Let's begin with the starting design, a nanobody of 120 residues, and how it sat against its target, a DNA-binding protein from Alphaproteobacteria.

The target sequence: MDIRDIFAQNIRRVRRQRGVSQEELASLANIDRTYVSALERSVYSASLDVVASIAKALDVEPHELLLKSRRN

The starting nanobody: QVQLQESGGGLVQPGGSLRLSCTASESISSLLSMGWYRQISGKERELVARIWRGGTYTDYSDSVKGRFTITRDNTKNTVYLQMNSLKRGDTAVYYCNARRIVSGSVEDIWGQGTQVTVSS

In silico complex, binder last:
């Protein structure tokens, strides 16, 4: 599984758990909503700064967004 | 401006139960999260339990897992903390917290606190 797929799946999972829309996540992370959508579709490779910004917006550590889910 | 009012604190014996309530002055359905923090005397305020918008995902500190349950009732703009199997170490001031997203940032809103004392 590609790291971009892992990141995309983790963003979607955590965002939905917190009840945060893609638009709200984009606002909190100071990036475009279309970029959030593209990341959740594994289209782009995010920079470390973007990973950190999304993790901060979702109140998780950056590494949590990069780990494979063993149980979904 | 959202205001939070806690109730339900008090004195209880070890092993006993209490139910805390926190009522918001406005609709809670749009708030990012609601929850409870506590301040044990001489320590920093710590998370106890939190329920996120959508109502199905919750966070608990390890020290209260299995004993405390957080729930929300959007029709009453209220969140509840059911505290079972209380221990002396649960003695603290319990603060209701709400978070909302405002202009691309998260705002914390705090209640005044309610005392919970667990004593034999």
């Amino acid at each position: 599984m590609d790291i971009r797929d892992i990141f995309a799946q983790n963003i979607r999972r955590v965002r939905r758990q917190r009840g945060v829309s893609q638009e709200e996540l984009a606002s909190l992370a100071n990036i475009d909503r279309t970029y959030v959508s593209a990341l959740e579709r594994s289209v782009y490779s995010a920079s470390l700064d973007v990973v950190a910004s999304i993790a901060k917006a979702l109140d998780v550590e950056p590494h949590e967004l990069l780990l494979k889910s063993r149980r979904n | 401006q959202v205001q939070l009012q806690e109730s339900g604190g008090g004195l209880v014996q070890p092993g006993g139960s209490l139910r805390l309530s926190c009522t918001a002055s406005e609709s809670i359905s749009s708030l990012l999260s609601m929850g409870w923090y506590r301040q044990i005397s001489g320590k920093e305020r710590e998370l106890v339990a939190r329920i996120w918008r959508g109502g199905t995902y919750t966070d608990y500190s390890d020290s209260v897992k299995g004993r405390f349950t957080i729930t929300r009732d959007n029709t009453k703009n209220t969140v509840y903390l059911q505290m079972n199997s209380l221990k002396r170490g649960d003695t603290a001031v319990y603060y209701c917290n709400a978070r909302r997203i405002v202009s691309g940032s998260v705002e914390d809103i705090w209640g005044q606190g309610t005392q919970v004392t667990v004593s034999s």

Numbering runs sequentially along each chain and follows no antibody scheme. All structures here were computed, and the rankings come from predictions about the interface, not from measured affinities.

The nanobody made contact through its CDR2 and CDR3 loops. In CDR2, Trp52 and Tyr57 rested against the target's helical Arg18 and Gln17, respectively. Arg53 hydrogen-bonded to the backbone of target Gly19 and formed a salt bridge with Glu24. From CDR3, Ile101 lay against the target's Glu24 and Leu28. The binder's Arg50 and Arg99 each formed a salt bridge with Asp59, in a target loop. The binder had an Asp59 too, so keep the two apart.

## Variant 1: R50K, G54A and S105R

The first variant combined R50K and G54A in CDR2 with S105R in CDR3, and it ranked higher than the start. Lys50 kept the salt bridge to target Asp59. Where glycine had made no lasting contact, Ala54 nestled against target Arg18, their backbones hydrogen-bonding. Ser105 had grazed target Leu28, while Arg105 found no regular partner.

Elsewhere, binder Leu32 met target Leu28 and Trp52 reached target Val20 and Leu58, though Arg99 lost its salt bridge. The added nonpolar contact may have helped, but no single edit could be credited. All three were carried forward.

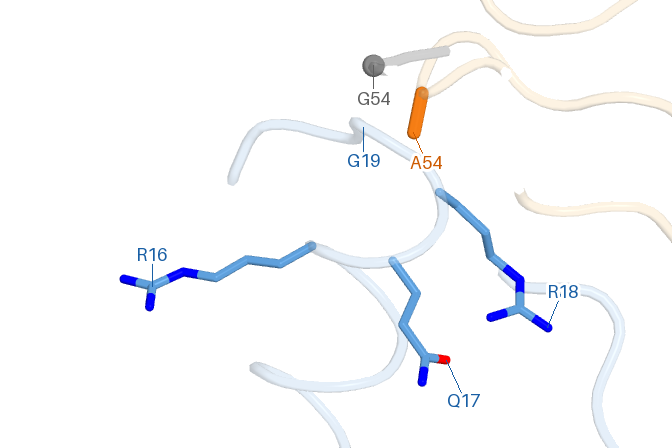
G54A near target Arg16, Gln17, Arg18 and Gly19, with the old side chain gray, the new one orange and the target's residues blue. Throughout, dashed lines are the polar contacts of just the one model drawn; the description keeps to bonds found in a majority of the models.

## Variant 2: V102K

With V102K, in CDR3, the ranking stayed about level with the best design so far. Neither valine nor lysine engaged the target consistently, so the new charge apparently had nothing to act on. Valine stayed.

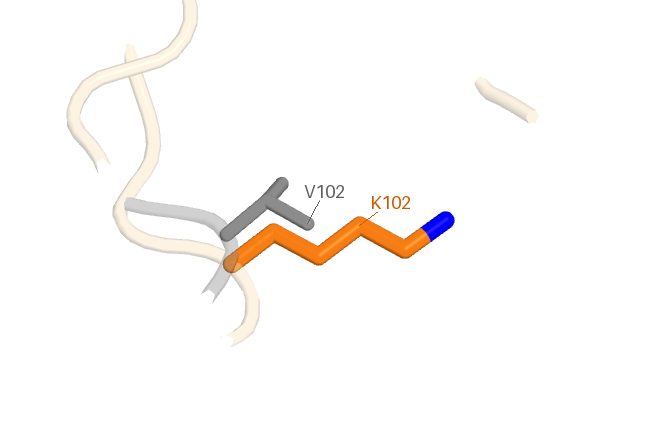
V102K, with no target residue close enough to be drawn.

## Variant 3: S29N

Over in CDR1, S29N left the modelled interaction essentially unchanged. One small polar residue replaced another, and neither had a lasting contact with the target. The edit was not kept.

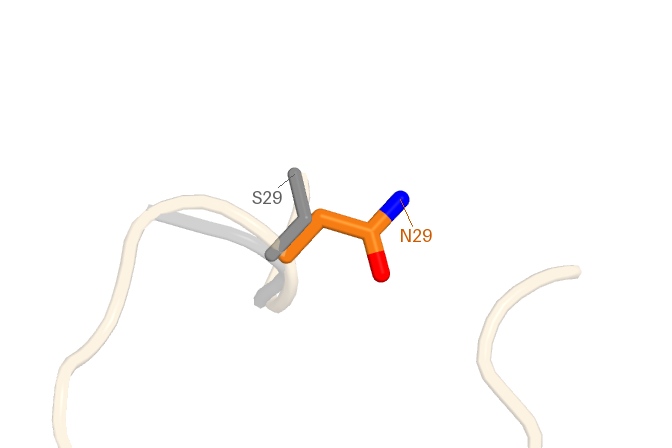
S29N, with no target residue near enough to appear.

## Variant 4: R53Y

Next came R53Y, in CDR2, which ranked far lower than the best design so far. Arg53 had hydrogen-bonded to the backbones of target Arg18 and Gly19 while pairing with Glu24. With tyrosine, the binder could not be placed reliably. A rigid, neutral ring cannot form that salt bridge, which was a plausible cause.

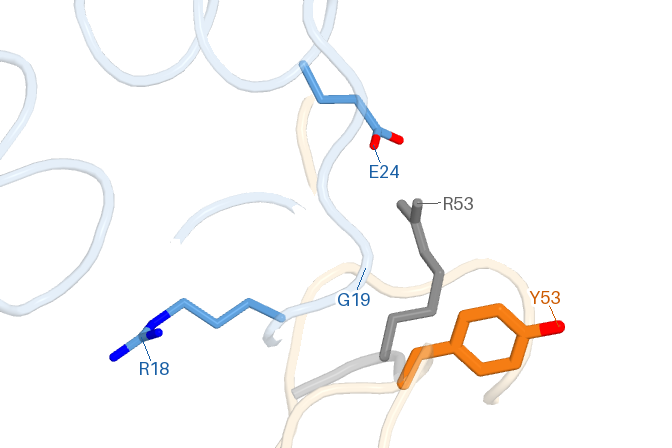
R53Y laid onto the earlier design's pose, beside target Arg18, Gly19 and Glu24.

## Variant 5: R53Q

At the same position, R53Q made the modelled interaction much weaker, and no trustworthy pose emerged. Glutamine is flexible and can donate hydrogen bonds, but it is shorter than arginine and uncharged. Polarity alone seemed insufficient beside target Gly19 and Glu24, and Arg53 remained.

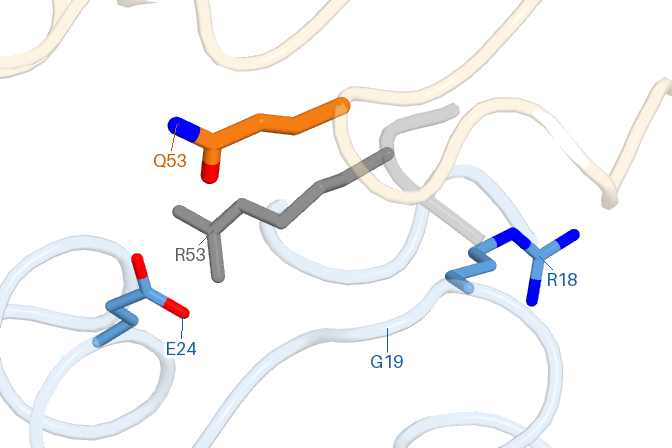
R53Q beside target Arg18, Gly19 and Glu24.

## Variant 6: Y57V

The CDR2 edit Y57V ranked higher, and this variant became the best design so far. Tyr57 had lain against target Gln17 and Arg18, with a hydrogen bond to Arg18. Valine touched the same residues without that bond. So the ring and its hydroxyl appeared dispensable, although the contacts did not explain why the smaller residue did better.

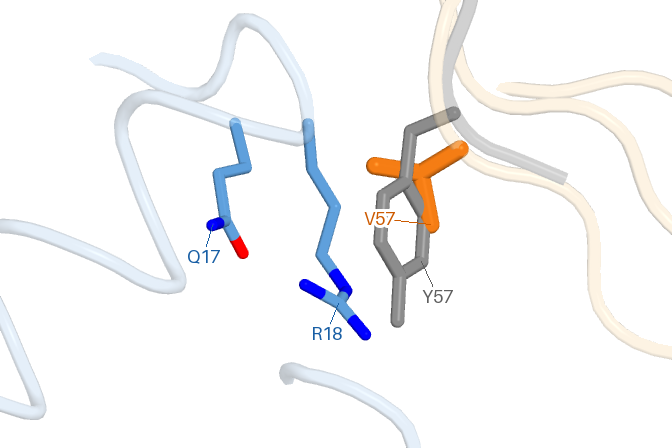
Y57V next to target Gln17 and Arg18.

## Variant 7: I101K, G104R and V106Y

Three CDR3 edits, I101K, G104R and V106Y, together sent the ranking far lower. Beforehand, Ile101 had covered target Glu24, Ser27 and Leu28, Gly104 had brushed Ser27, and Val106 had leaned on Leu28. Afterwards, the binder's position was too uncertain to read contacts from. Extra bulk and charge may have suited this partly nonpolar helix face poorly, but the edits could not be judged separately. None was kept.

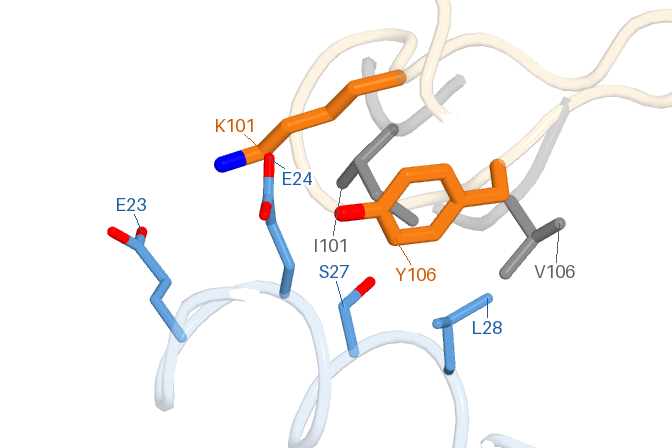
I101K and V106Y with target Glu23, Glu24, Ser27 and Leu28.

## Variant 8: D59E, I101G and G104D

This variant joined D59E in the binder's CDR2 to I101G and G104D in CDR3, and the modelled interaction became far weaker. The pose shifted. Binder Asp59 had sat near the like-charged target Asp59, whereas Glu59 only skimmed target Arg18. Gly101 retained just a faint touch on target Leu28, and residue 104 traded target Ser27 for Asn30.

Binder Arg99 regained its salt bridge to target Asp59 and hydrogen-bonded to the backbone of Lys56. But Trp52 left target Val20 and Leu58, and Ala54 lost its backbone bond to Arg18. Those losses may have outweighed the gains. All three edits were dropped.

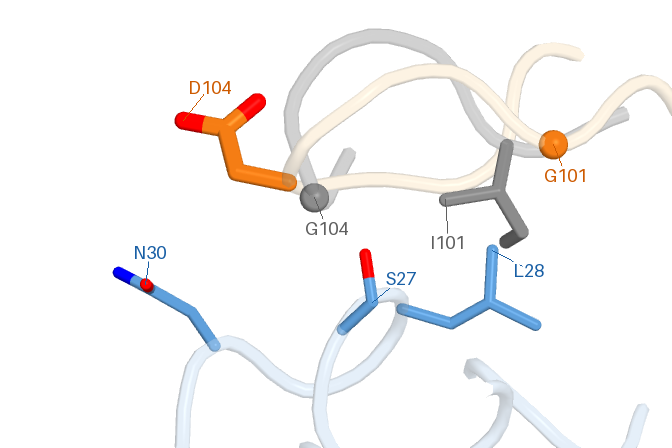
I101G and G104D near target Ser27, Leu28 and Asn30, with the old binder laid onto the new pose.

## Variant 9: I101Q

On its own, I101Q ranked far below the best design so far. Isoleucine's contacts with target Glu24, Ser27 and Leu28 gave way to a complex with no dependable arrangement. Glutamine is similar in size but flexible and polar, which suggested that this helix face wanted a firmer, more hydrophobic partner. Isoleucine was retained.

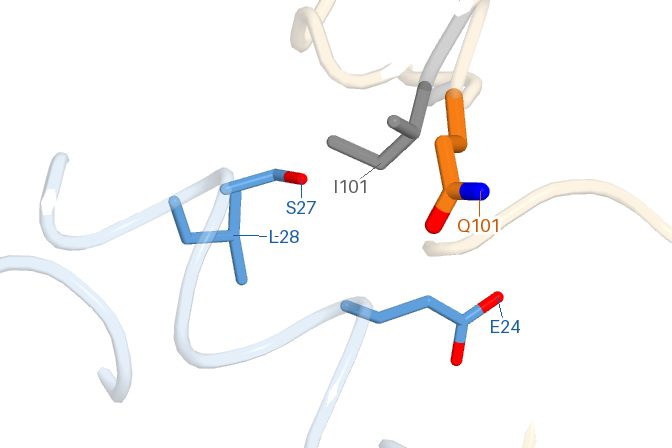
I101Q laid onto the earlier design's pose, with target Glu24, Ser27 and Leu28.

## Variant 10: K50S

Back in CDR2, the modelled interaction weakened sharply with K50S. Lys50 had lain against target Asp59 and formed a salt bridge with it. The short, neutral serine made no lasting contact, and binder Trp52 lost touch with that aspartate too. Reach and positive charge, which arginine had also supplied, probably mattered here. Lysine stayed.

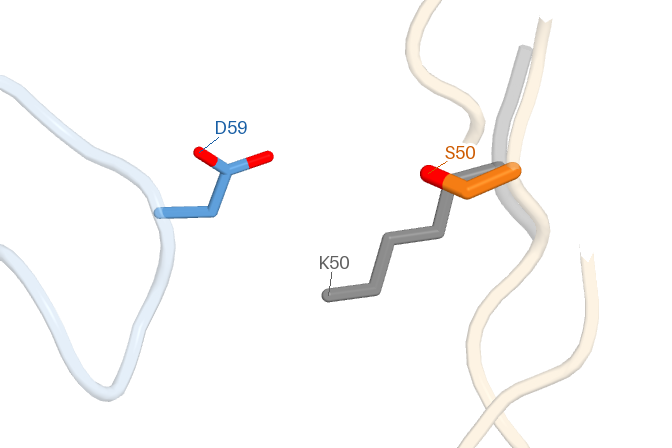
K50S and target Asp59.

## Variant 11: I101Y

Putting I101Y into CDR3 made the modelled interaction stronger. Tyrosine kept the contacts with target Glu24 and Ser27, gave up Leu28, and extended to Glu23, touching it and hydrogen-bonding to it. Unlike glutamine, it offers a broad, rigid surface along with a polar tip, which may explain the difference between them.

Meanwhile, binder Leu32 met target Glu24, Thr58 came against target Asp59 with a hydrogen bond, and Val57 left target Gln17 and Arg18. This became the best design so far.

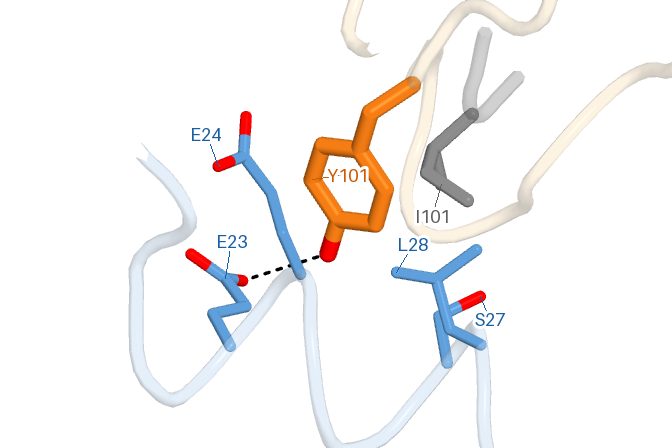
I101Y alongside target Glu23, Glu24, Ser27 and Leu28.

## Variant 12: R99F

The CDR3 edit R99F ranked lower and was not kept. Arginine and phenylalanine both rested on target Leu28. Binder Tyr60 gained contact with target Asp59, and a backbone hydrogen bond to target Ser27 passed from Val106 to Gly104. A ring beside a leucine might have looked attractive, and these small rearrangements did not clearly account for the decline.

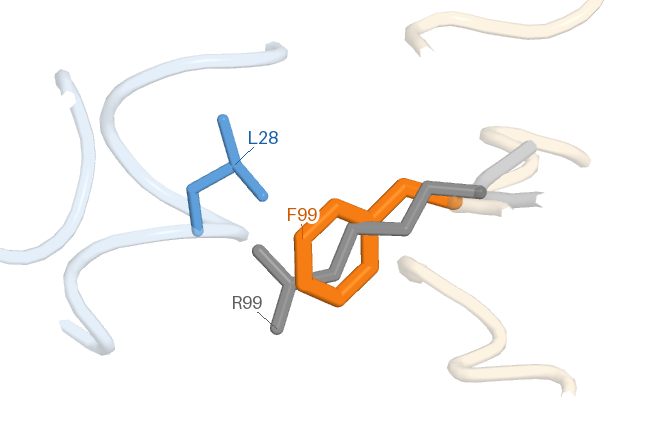
R99F next to target Leu28.

## Variant 13: R53H

With R53H, in CDR2, the ranking fell far lower. Arginine had been bonding to the backbone of target Gly19 and pairing with Glu24, and histidine yielded no credible pose. Histidine is shorter and mostly uncharged at neutral pH. Like tyrosine and glutamine, it presumably lacked the combination of reach and charge, so Arg53 was left in place.

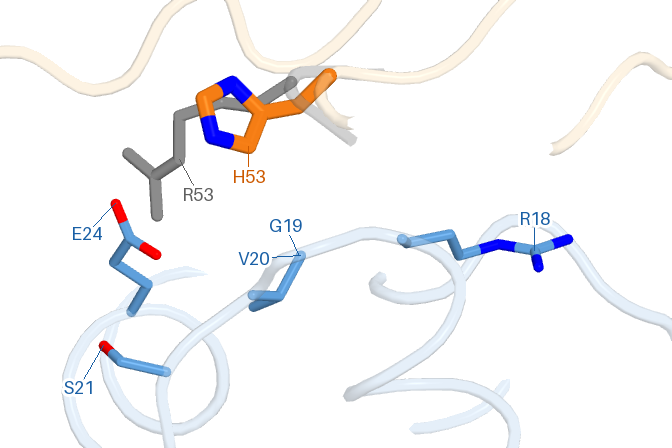
R53H with target Arg18, Gly19, Val20, Ser21 and Glu24.

## Variant 14: L32V, Y101A and V106L

Combining L32V in CDR1 with Y101A and V106L in CDR3 gave a much weaker modelled interaction. Val32 still touched target Glu24, as leucine had. Ala101 met target Glu24 and Leu28 but lost tyrosine's hold on Glu23 and Ser27. Leu106 stayed on target Leu28 but lost valine's contact and backbone hydrogen bond with Ser27. Thinner coverage of the helix was a likely reason, though no one edit could be blamed. The set was discarded.

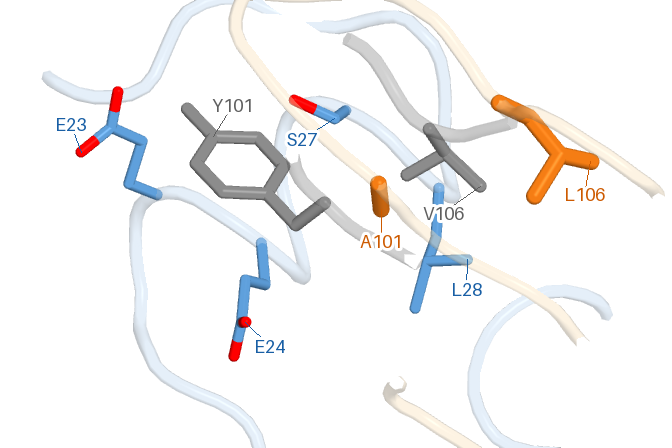
Y101A and V106L beside target Glu23, Glu24, Ser27 and Leu28.

## Variant 15: L32R, K50Y and D59R

Here L32R in CDR1 came with K50Y and D59R in CDR2, and the variant ranked far lower. Leu32 had touched target Glu24, while binder Lys50 and Asp59 had both lain against target Asp59. Arginines near those acidic residues might have seemed sensible, yet the binder had no reliable placement. Losing the Lys50 salt bridge fitted the serine result, but the other edits could also have contributed. None went forward.

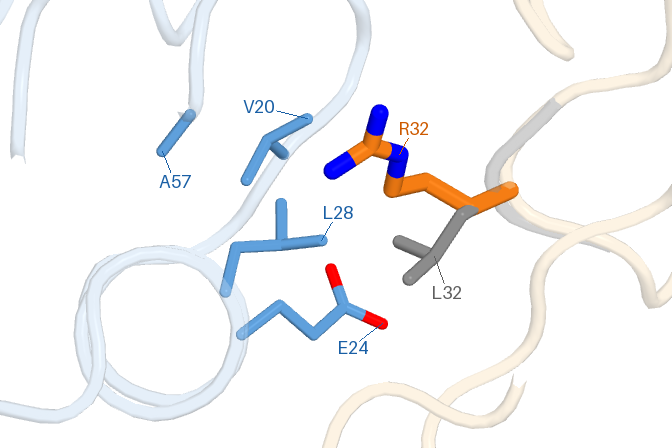
L32R laid onto the earlier design's pose, near target Val20, Glu24, Leu28 and Ala57.

## Variant 16: T58I

With T58I, in CDR2, the variant ranked higher, and the edit was kept. Threonine had touched target Asp59 and hydrogen-bonded to it. Isoleucine held the contact without the bond, while binder Trp52 gained a hydrogen bond to that aspartate. The larger nonpolar side chain may have helped settle the loop, with tryptophan taking over the polar role.

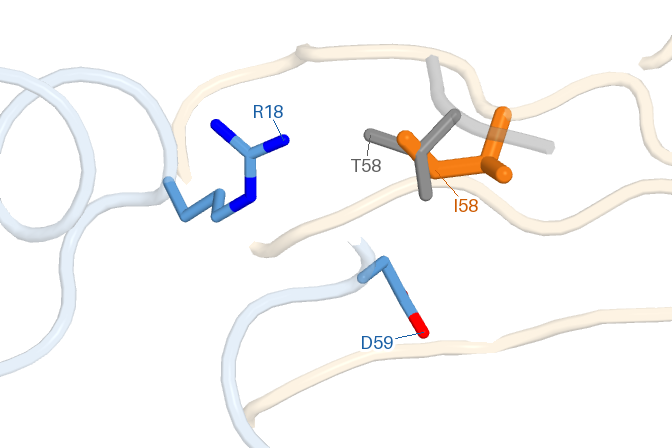
T58I near target Arg18 and Asp59.

## The final design

That variant was the best overall. Carrying R50K, G54A, Y57V, T58I, I101Y and S105R, it ranked far higher than the start, and its interface was predicted with confidence.

The final sequence: QVQLQESGGGLVQPGGSLRLSCTASESISSLLSMGWYRQISGKERELVAKIWRAGTVIDYSDSVKGRFTITRDNTKNTVYLQMNSLKRGDTAVYYCNARRYVSGRVEDIWGQGTQVTVSS

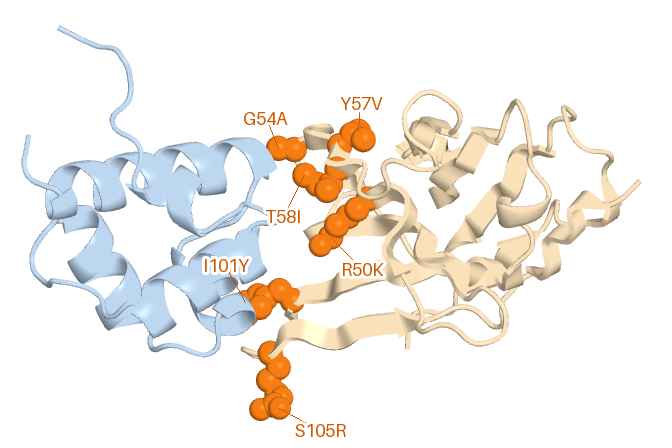
The whole final complex, with the target pale blue, the binder pale orange and the side chains that differ from the start as orange spheres.

So what did this target want? The predictions favored long, positively charged binder side chains facing its acidic residues: arginine at 53 for Glu24 and the Gly19 backbone, and lysine, or originally arginine, at 50 for Asp59. Binder Ile58 and framework Tyr60 also gathered around that aspartate. Trp52, never itself edited, spanned target Arg18, Val20, Leu28, Leu58 and Asp59. Binder Ala54 and Thr56 hydrogen-bonded to the backbone at target Arg18 and Gln17, respectively, and valine was preferred to tyrosine at 57.

Along the target helix from Glu23 to Leu28, the predictions favored a substantial, largely hydrophobic residue at binder position 101, with tyrosine the best of those tried, flanked by Leu32 and Val106. The edits at 29 and 102, away from the target, made little difference. The predictions argued against replacing Arg53, removing the charge at 50, putting phenylalanine at 99, or using glutamine at 101. Tiny residues and lysine at 101 were also disfavored, though they appeared only alongside other edits.